# Reviewing a minibinder against immunity protein Imm1

A tryptophan lies on the sheet that forms the binding site of Imm1, an immunity protein from Allokutzneria, with tyrosines and acidic side chains around it. An 80-residue minibinder meets this surface with three strands and a helix.

Target sequence: MVVELNAYYDFEHGKEPARVTSEEQLAAILEEVRRTRKAALVELLPADNPAAATLDVGFCEDRGVVWYSGPDHESCYSHNPDANATGEAKPVLYYYMTSDTEYPASAEIPAADVITAAREYMRTGGRRPTAIAWYEAD

Starting binder sequence: RFSTYTYTFRVIPLSNGGSMLEFTARRTYIDPDTGRRQTERLFRLHRLVPASASEAEAAVIREDFLAEVANELALARRRQ

Structure prediction before any mutation:
């Protein structure tokens, strides 16, 4: 059984988030944000237990980023396994509402993989997705 | 009407030797209509400290980040 999520990507969502009741609805919301926004982040939380885990997803054209934090994995960043770690030149910028924020350039992965990760997060009830690679602590 | 504000600051090492600075602000309150605890994310910021940064450069990045956090806190509180 898929848990329901609250999604935050507009100012009014601070008071009343977008409720997501299916993976299909989730994918549709994310595609709409991807199509209509530039480098926007969407924050997702389980509706029934918002303190359990958080997934942030962002899209810029055909690429995106994922951030996860939950009880077993704190502050995890997506990682493109084909990127070389040396010489990280500049961060990439994503926006949560009006706030810009930075991600490592090598955190960007294909947008389809971001959506796959978000669907897995919903399907598992808020666990860290396994469909993508993550930075490991040194 | 009482709100609790929670602020979290973290430094996350990356495998390439750089790190990410993170700051999260949340507000928790009791919804007067339902009596349930509600948690609202006010904002979250990330900043890259590149592996190539000297200690002096990293210090500037940290100072600039904290100034940005202070600005975001002020903006978020005005919306409440």
């Amino acid at each position: 059984m898929v848990v329901e999520l609250n999604a935050y990507y507009d100012f009014e969502h601070g008071k009343e988030p977008a409720r997501v009741t299916s993976e299909e609805q989730l994918a549709a919301i994310l595609e709409e944000v991807r199509r209509t926004r530039k480098a926007a982040l969407v924050e997702l939380l389980p509706a029934d237990n918002p303190a359990a885990a958080t997934l942030d997803v962002g899209f810029c054209e055909d690429r995106g980023v994922v951030w996860y934090s939950g009880p077993d994995h704190e502050s995890c960043y997506s990682h493109n396994p084909d990127a070389n770690a040396t010489g990280e030149a500049k961060p990439v910028l994503y926006y949560y509402m009006t706030s810009d924020t930075e991600y490592p350039a090598s955190a960007e992965i294909p947008a389809a993989d971001v959506i796959t990760a978000a669907r897995e997060y919903m399907r598992t009830g808020g666990r860290r997705p396994t469909a993508i690679a993550w930075y490991e602590a040194d | 009407r009482f709100s609790t504000y929670t602020y979290t600051f973290r430094v996350i090492p990356l495998s390439n030797g750089g790190s990410m600075l993170e700051f999260t602000a949340r507000r928790t309150y009791i919804d007067p209509d339902t009596g349930r605890r509600q948690t609202e994310r006010l904002f979250r910021l990330h900043r890259l400290v590149p592996a190539s940064a000297s200690e002096a450069e990293a210090a500037v990045i940290r100072e600039d980040f904290l100034a940005e956090v202070a600005n975001e806190l002020a903006l978020a509180r005005r919306r409440q």

In the starting model, binder Glu22, Arg44 and His46 gather around that tryptophan, target Trp67. All structures here are computed, and each verdict on binding is a prediction drawn from a modelled interface, not a measurement. Each trial is compared with the reference, the best design up to that point.

## 1. Glu22→Ile

Glu22→Ile, in the binder's second strand, gives a far poorer predicted binder. The glutamate hydrogen-bonds to target Trp67, Ser75 and Tyr77, whereas the variant cannot be placed reliably on the target. An isoleucine side chain accepts no hydrogen bonds, which suggests that this patch needs a polar partner despite its aromatic rings.

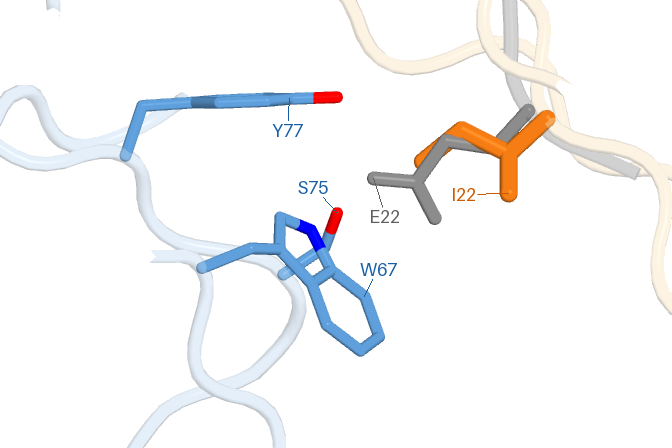
Glu22→Ile, with the old side chain in gray, the new one in orange, and target Trp67, Ser75 and Tyr77 in blue. Each close-up shows one of several predicted models, with close polar atoms joined by dashes; the text goes by what most predictions agree on, which may be fewer bonds.

## 2. Ser15→Tyr

Ser15→Tyr, in a binder loop, is predicted to impair binding. The serine only grazes target Tyr135, and the tyrosine variant yields no dependable complex. A large ring may be hard to accommodate here.

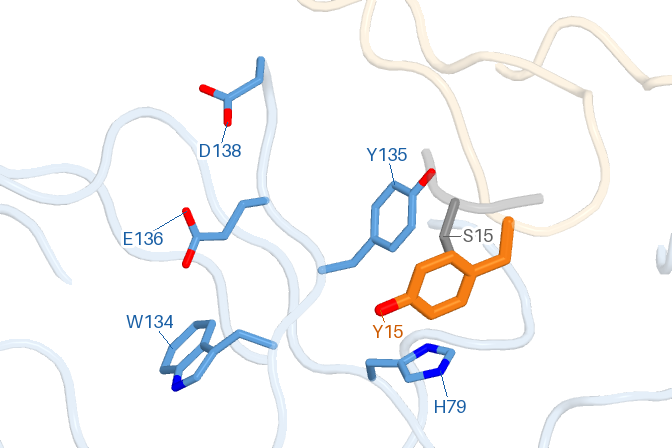
Ser15→Tyr near target Trp134, Tyr135 and Glu136.

## 3. Met20→Leu/Arg44→His

With Met20→Leu/Arg44→His, predicted affinity decreases sharply. In the reference, second-strand Met20 rests against target Tyr77 and Pro104, while third-strand Arg44 lies against target Trp67 and forms salt bridges with Glu43 and Asp56. The variant's position is uncertain. Histidine, shorter and mostly neutral, would probably lose those bridges, but the branched leucine could also contribute.

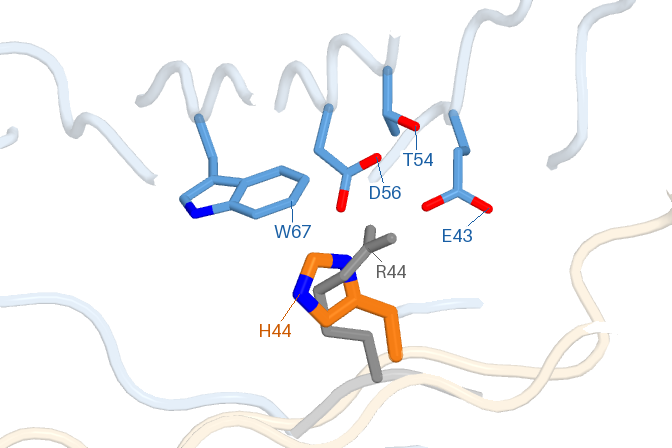
Arg44→His with target Glu43, Thr54, Asp56 and Trp67.

## 4. Leu45→Arg/Glu72→Thr

The modelled interface deteriorates with Leu45→Arg/Glu72→Thr. Third-strand Leu45 lightly touches target Ser99, Asp100 and Thr101, and Glu72 in the helix hydrogen-bonds to the same serine. Threonine may be too short to keep that bond, although without a trustworthy model of the variant or separate tests, neither mutation can be blamed alone.

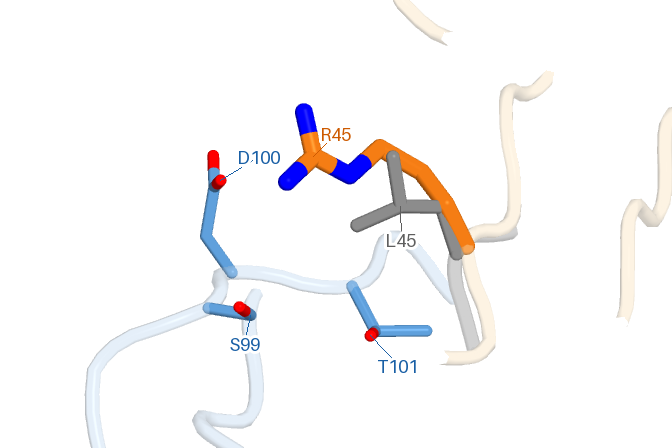
Leu45→Arg beside target Ser99, Asp100 and Thr101.

## 5. Ile12→Leu

Ile12→Leu, in the first strand, makes a poorer predicted binder. Isoleucine sits against target Ser75 and Tyr77, and no clear binding mode emerges with leucine. The two are equal in size, so the difference plausibly lies in where their branching puts the bulk.

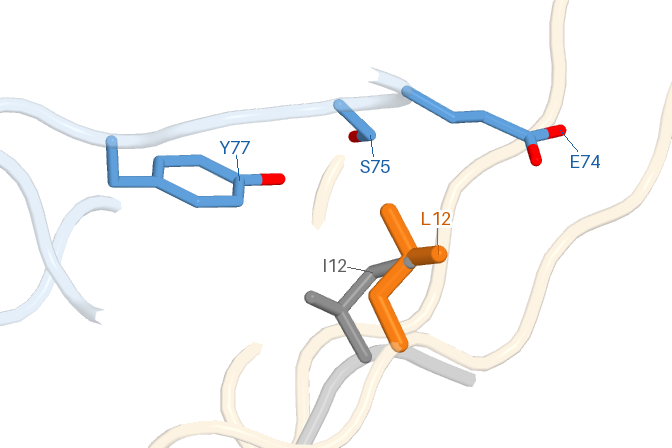
Ile12→Leu with target Glu74, Ser75 and Tyr77.

## 6. Pro13→Arg

Pro13→Arg, also in the first strand, is predicted to improve binding. Proline has no consistent contact with the target, while arginine just reaches target Glu136 and Asp138. A positive charge near this acidic tail may help, as may restoring a backbone NH to the strand; the light contact cannot distinguish these explanations. This variant replaces the starting design as the reference.

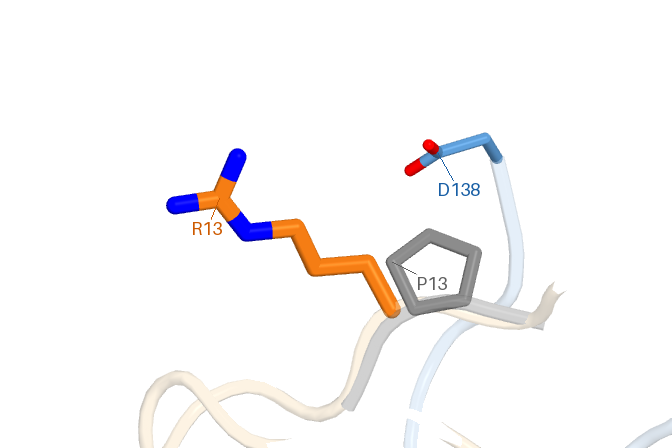
Pro13→Arg near target Asp138.

## 7. Ser15→Pro/Leu45→Ile

Predicted affinity decreases steeply with Ser15→Pro/Leu45→Ile. Both original residues make only glancing contacts, Ser15 with target Tyr135 and Leu45 with target Ser99 through Thr101, and the variant has no convincing placement. These contacts do not explain so large a loss. Proline may distort the loop, but its effect is not isolated.

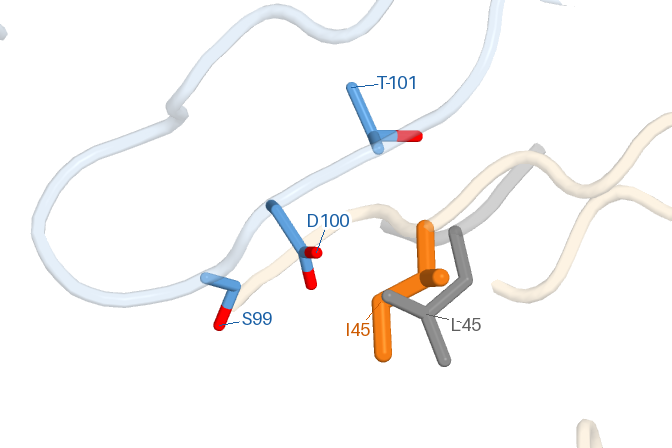
Leu45→Ile beside target Ser99, Asp100 and Thr101.

## 8. His46→Arg

His46→Arg, in the third strand, produces a much poorer predicted binder. Histidine nestles among target Trp67, Tyr77, Thr101 and Tyr103, hydrogen-bonds to Tyr77, and pairs its backbone with that of target Glu102. The variant cannot be positioned with confidence, so the longer, charged side chain seems not to fit the surroundings this reference provides.

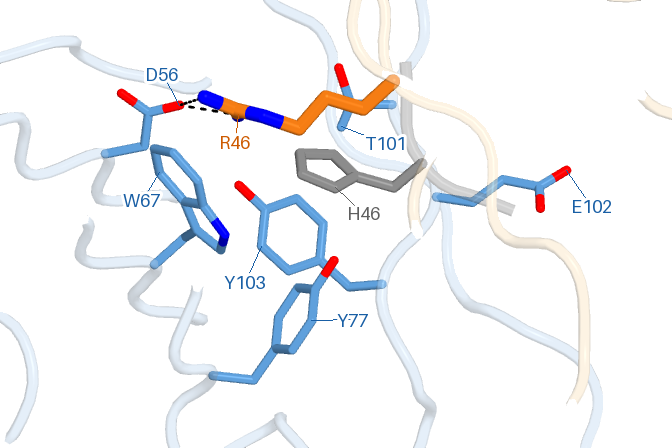
His46→Arg among target Asp56, Trp67, Tyr77 and Tyr103.

## 9. Arg62→Leu

With Arg62→Leu, in the binder's helix, the modelled interface deteriorates greatly. Arg62 has no persistent target contact and the variant gives no reliable complex, so contacts leave the result unexplained. An effect on the binder's own fold or charge is possible.

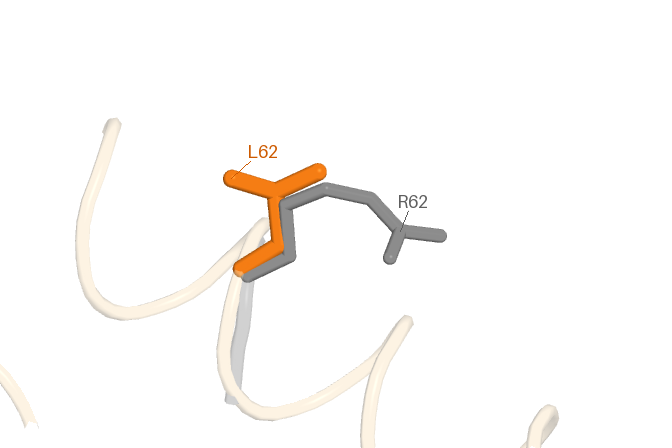
Arg62→Leu laid onto the reference pose, with no target residue close enough to draw.

## 10. Arg41→Val/Arg44→Val

Arg41→Val/Arg44→Val is predicted to impair binding severely. Both third-strand arginines form salt bridges with target Glu43, and Arg44 also engages target Asp56 and Trp67. The variant finds no well-defined position. Valine suits a strand but is short and uncharged, and probably leaves the target's carboxylates without partners.

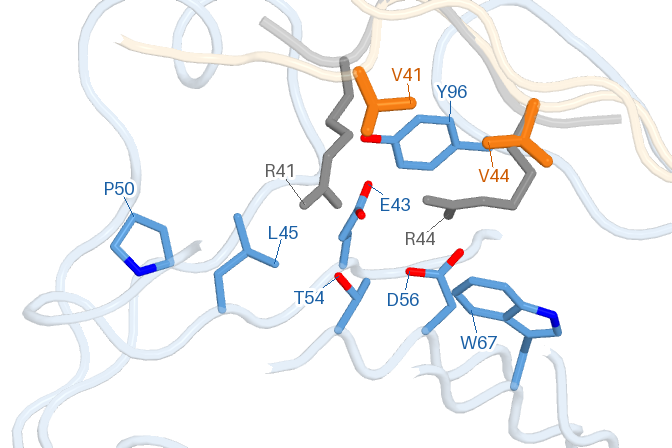
Arg41→Val/Arg44→Val laid onto the reference pose, with target Glu43, Asp56, Trp67 and Tyr96.

## 11. Arg41→Lys/Arg44→Lys

With Arg41→Lys/Arg44→Lys, predicted affinity increases. Lys41 keeps the salt bridge to target Glu43, lies against Tyr8 and Tyr96, and forms a backbone hydrogen bond with Gly14. Lys44 keeps the contacts with target Glu43, Asp56 and Trp67, and adds Tyr96.

Nearby, binder Thr39, Glu40 and Leu45 gain contacts with target Tyr8, Lys15 and Ser99, respectively, while binder Arg10 loses its hydrogen bond to target Ser75. Lysine retains the charge in a smaller end group, which may let the strand settle closer. Both lysines are carried forward.

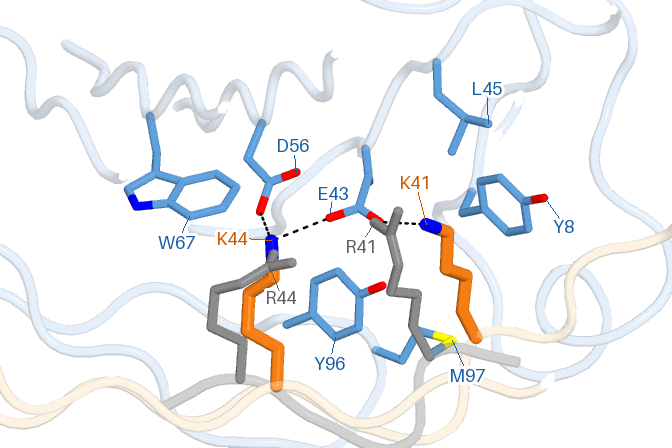
Arg41→Lys/Arg44→Lys with target Tyr8, Glu43, Asp56, Trp67 and Tyr96.

## 12. Lys41→Arg

Lys41→Arg leaves predicted affinity about the same. Arginine still pairs with target Glu43 and touches Tyr8, but exchanges the Tyr96 contact for one with target Leu45. The backbone bond to target Gly14 disappears, as does the bond from binder Thr39 to target Tyr8. Position 41 thus accepts either cation, which points to Lys44 as the main source of the gain in trial 11. The reference keeps Lys41.

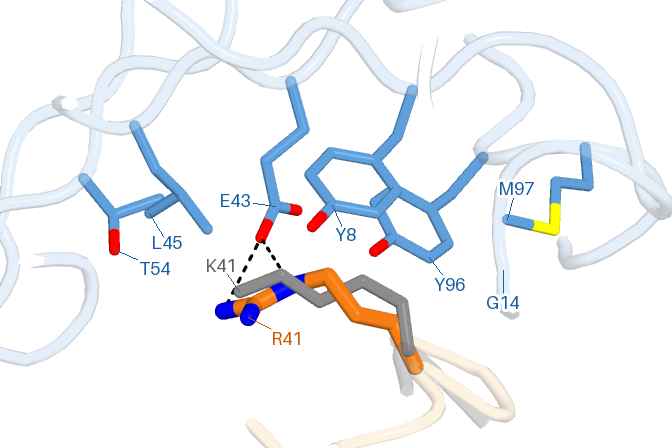
Lys41→Arg with target Tyr8, Gly14, Glu43, Leu45 and Tyr96.

## 13. Phe43→Glu/Glu68→Arg

The Phe43→Glu/Glu68→Arg variant is a poorer predicted binder. Third-strand Phe43 skims target Tyr96 and Ser99, and the glutamate replacing it hydrogen-bonds to Ser99. In the helix, Arg68 turns a like-charge approach to target Asp100 into a salt bridge, and binder Arg47 also engages that aspartate.

However, binder Lys44, Leu45 and His46 lose packing against target Trp67, Ser99 and Glu102, respectively. The new polar contacts may come at the cost of the strand's fit, though this trial cannot say which mutation is responsible.

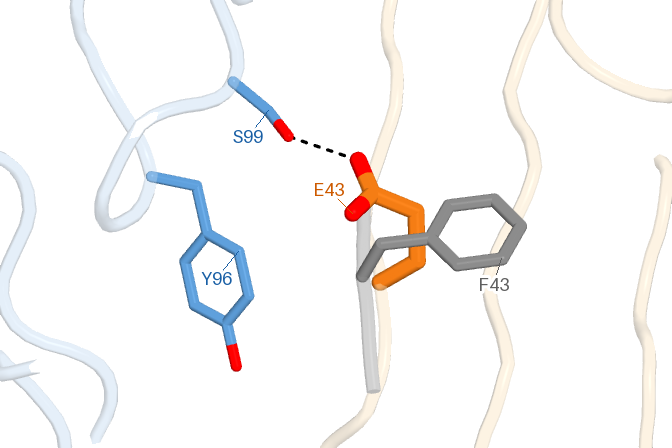
Phe43→Glu near target Tyr96 and Ser99.

## 14. His46→Arg

His46→Arg, now on the reference carrying both lysines, is predicted to impair binding greatly. Histidine still occupies the space between target Trp67, Tyr77, Thr101 and Tyr103, and the arginine variant again lacks a credible binding mode. The smaller end groups at positions 41 and 44 are evidently not enough to accommodate it.

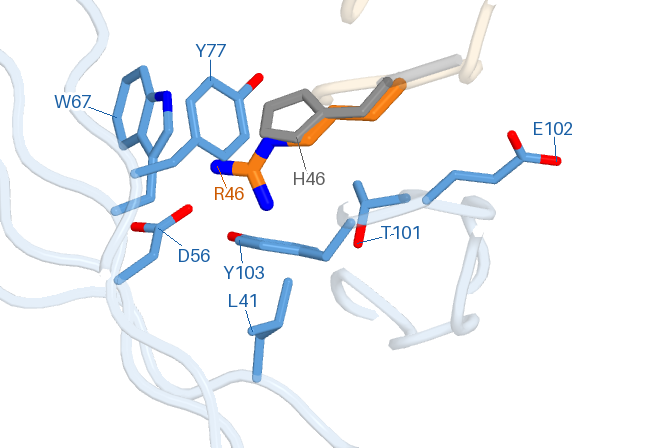
His46→Arg laid onto the reference pose, with target Asp56, Trp67, Tyr77 and Tyr103.

## 15. Ile12→Ala/His46→Arg

The modelled interface improves with Ile12→Ala/His46→Arg. Arg46 keeps histidine's packing against target Trp67, Tyr77 and Thr101 and its backbone pairing with Glu102. It gives up the hydrogen bond to Tyr77 but gains a salt bridge to Asp56, a hydrogen bond to Tyr103 and a backbone bond to Asp100. Ala12 only brushes target Ser75 and Tyr77, where isoleucine pressed against Ser75.

Elsewhere, binder Leu14 and Ser15 gain packing against target Tyr77 and Glu136, respectively. Binder Lys44 leaves target Trp67 and gains a backbone hydrogen bond to Ser99, while binder Thr39 loses its bond to target Tyr8.

Because His46→Arg alone fares so badly on the same reference, its benefit depends on Ala12. The smaller residue may give the binder room to shift and seat the arginine, although alanine alone is untested. Both mutations enter the reference.

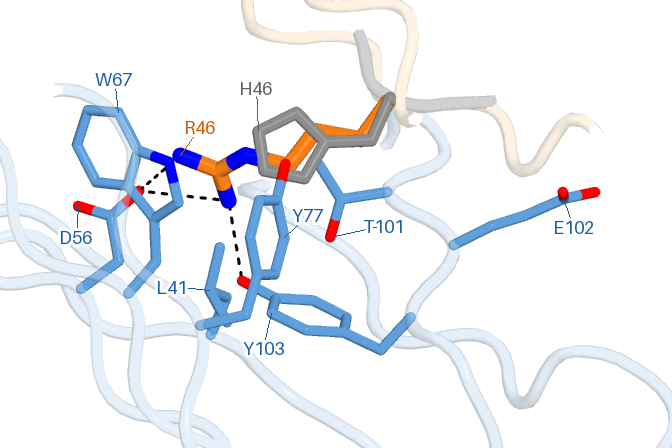
His46→Arg with target Asp56, Trp67, Tyr77, Thr101, Glu102 and Tyr103.

## 16. Lys44→Arg

Lys44→Arg gives a far poorer predicted binder. Lysine bridges target Glu43 and Asp56 and lies against Tyr96, while the variant's placement is unresolved. Arginine served here in earlier designs with His46, so the penalty depends on context. With binder Arg46 now also reaching target Asp56, a second bulky guanidinium group may crowd the site.

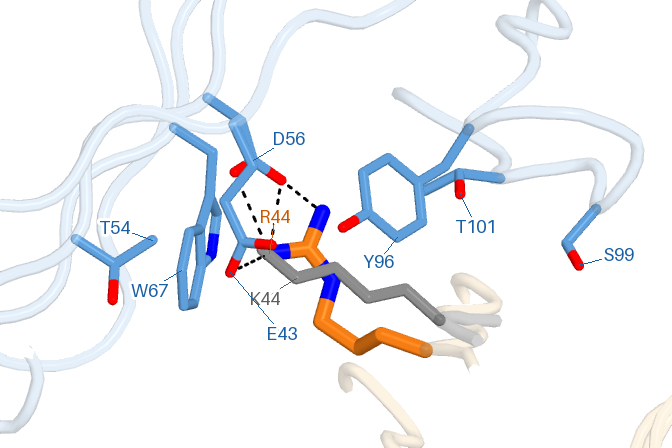
Lys44→Arg with target Glu43, Asp56, Trp67 and Tyr96.

## 17. Glu68→Arg

With Glu68→Arg, predicted binding is essentially unchanged. A salt bridge to target Asp100 replaces the close approach of two negative charges, perhaps to little effect because water screens the pair. This hints that Phe43→Glu causes the loss in trial 13, although the backgrounds differ. The reference keeps Glu68.

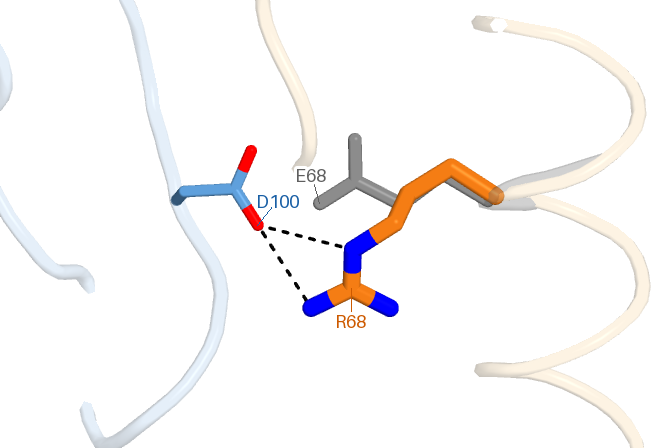
Glu68→Arg beside target Asp100.

## The final design

The best design overall comes from trial 15. It carries Ile12→Ala/Pro13→Arg/Arg41→Lys/Arg44→Lys/His46→Arg and is a far better predicted binder than the start, with a confidently modelled interface.

Final binder sequence: RFSTYTYTFRVARLSNGGSMLEFTARRTYIDPDTGRRQTEKLFKLRRLVPASASEAEAAVIREDFLAEVANELALARRRQ

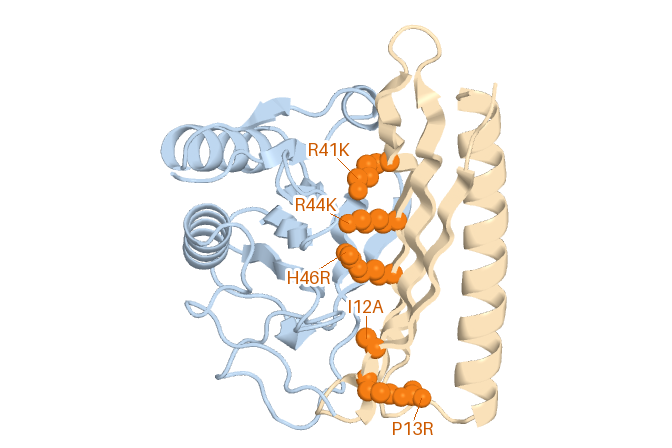
The whole final complex, with the target in pale blue, the binder in pale orange and the mutated side chains as orange spheres.

## What Imm1 wants from a binder

The predictions favor a third strand that pairs its backbone with target Asp100 and Glu102 and presents positive charges to target Glu43 and Asp56. Binder position 41 takes lysine or arginine, while position 44 does best with lysine, especially beside Arg46. Arginine at 46 is favored when accompanied by alanine at 12; with isoleucine there, histidine is much preferred.

On the second strand, the models favor Glu22 as a hydrogen-bond partner for target Trp67, Ser75 and Tyr77. Binder Leu14 and Met20 supply hydrophobic packing against target Tyr77 and Pro104, though neither is tested alone. Arginine is preferred to proline at binder position 13, near the target's acidic tail.

The predictions argue against isoleucine at binder position 22, valines at 41 and 44 together, leucine at 12 or 62, and tyrosine at 15. Proline at 15 and glutamate at 43 are also suspect, on the weaker evidence of paired mutations. An added salt bridge from position 68 brings no clear predicted gain, and the modelled interface depends far more on how positions 12, 44 and 46 fit together.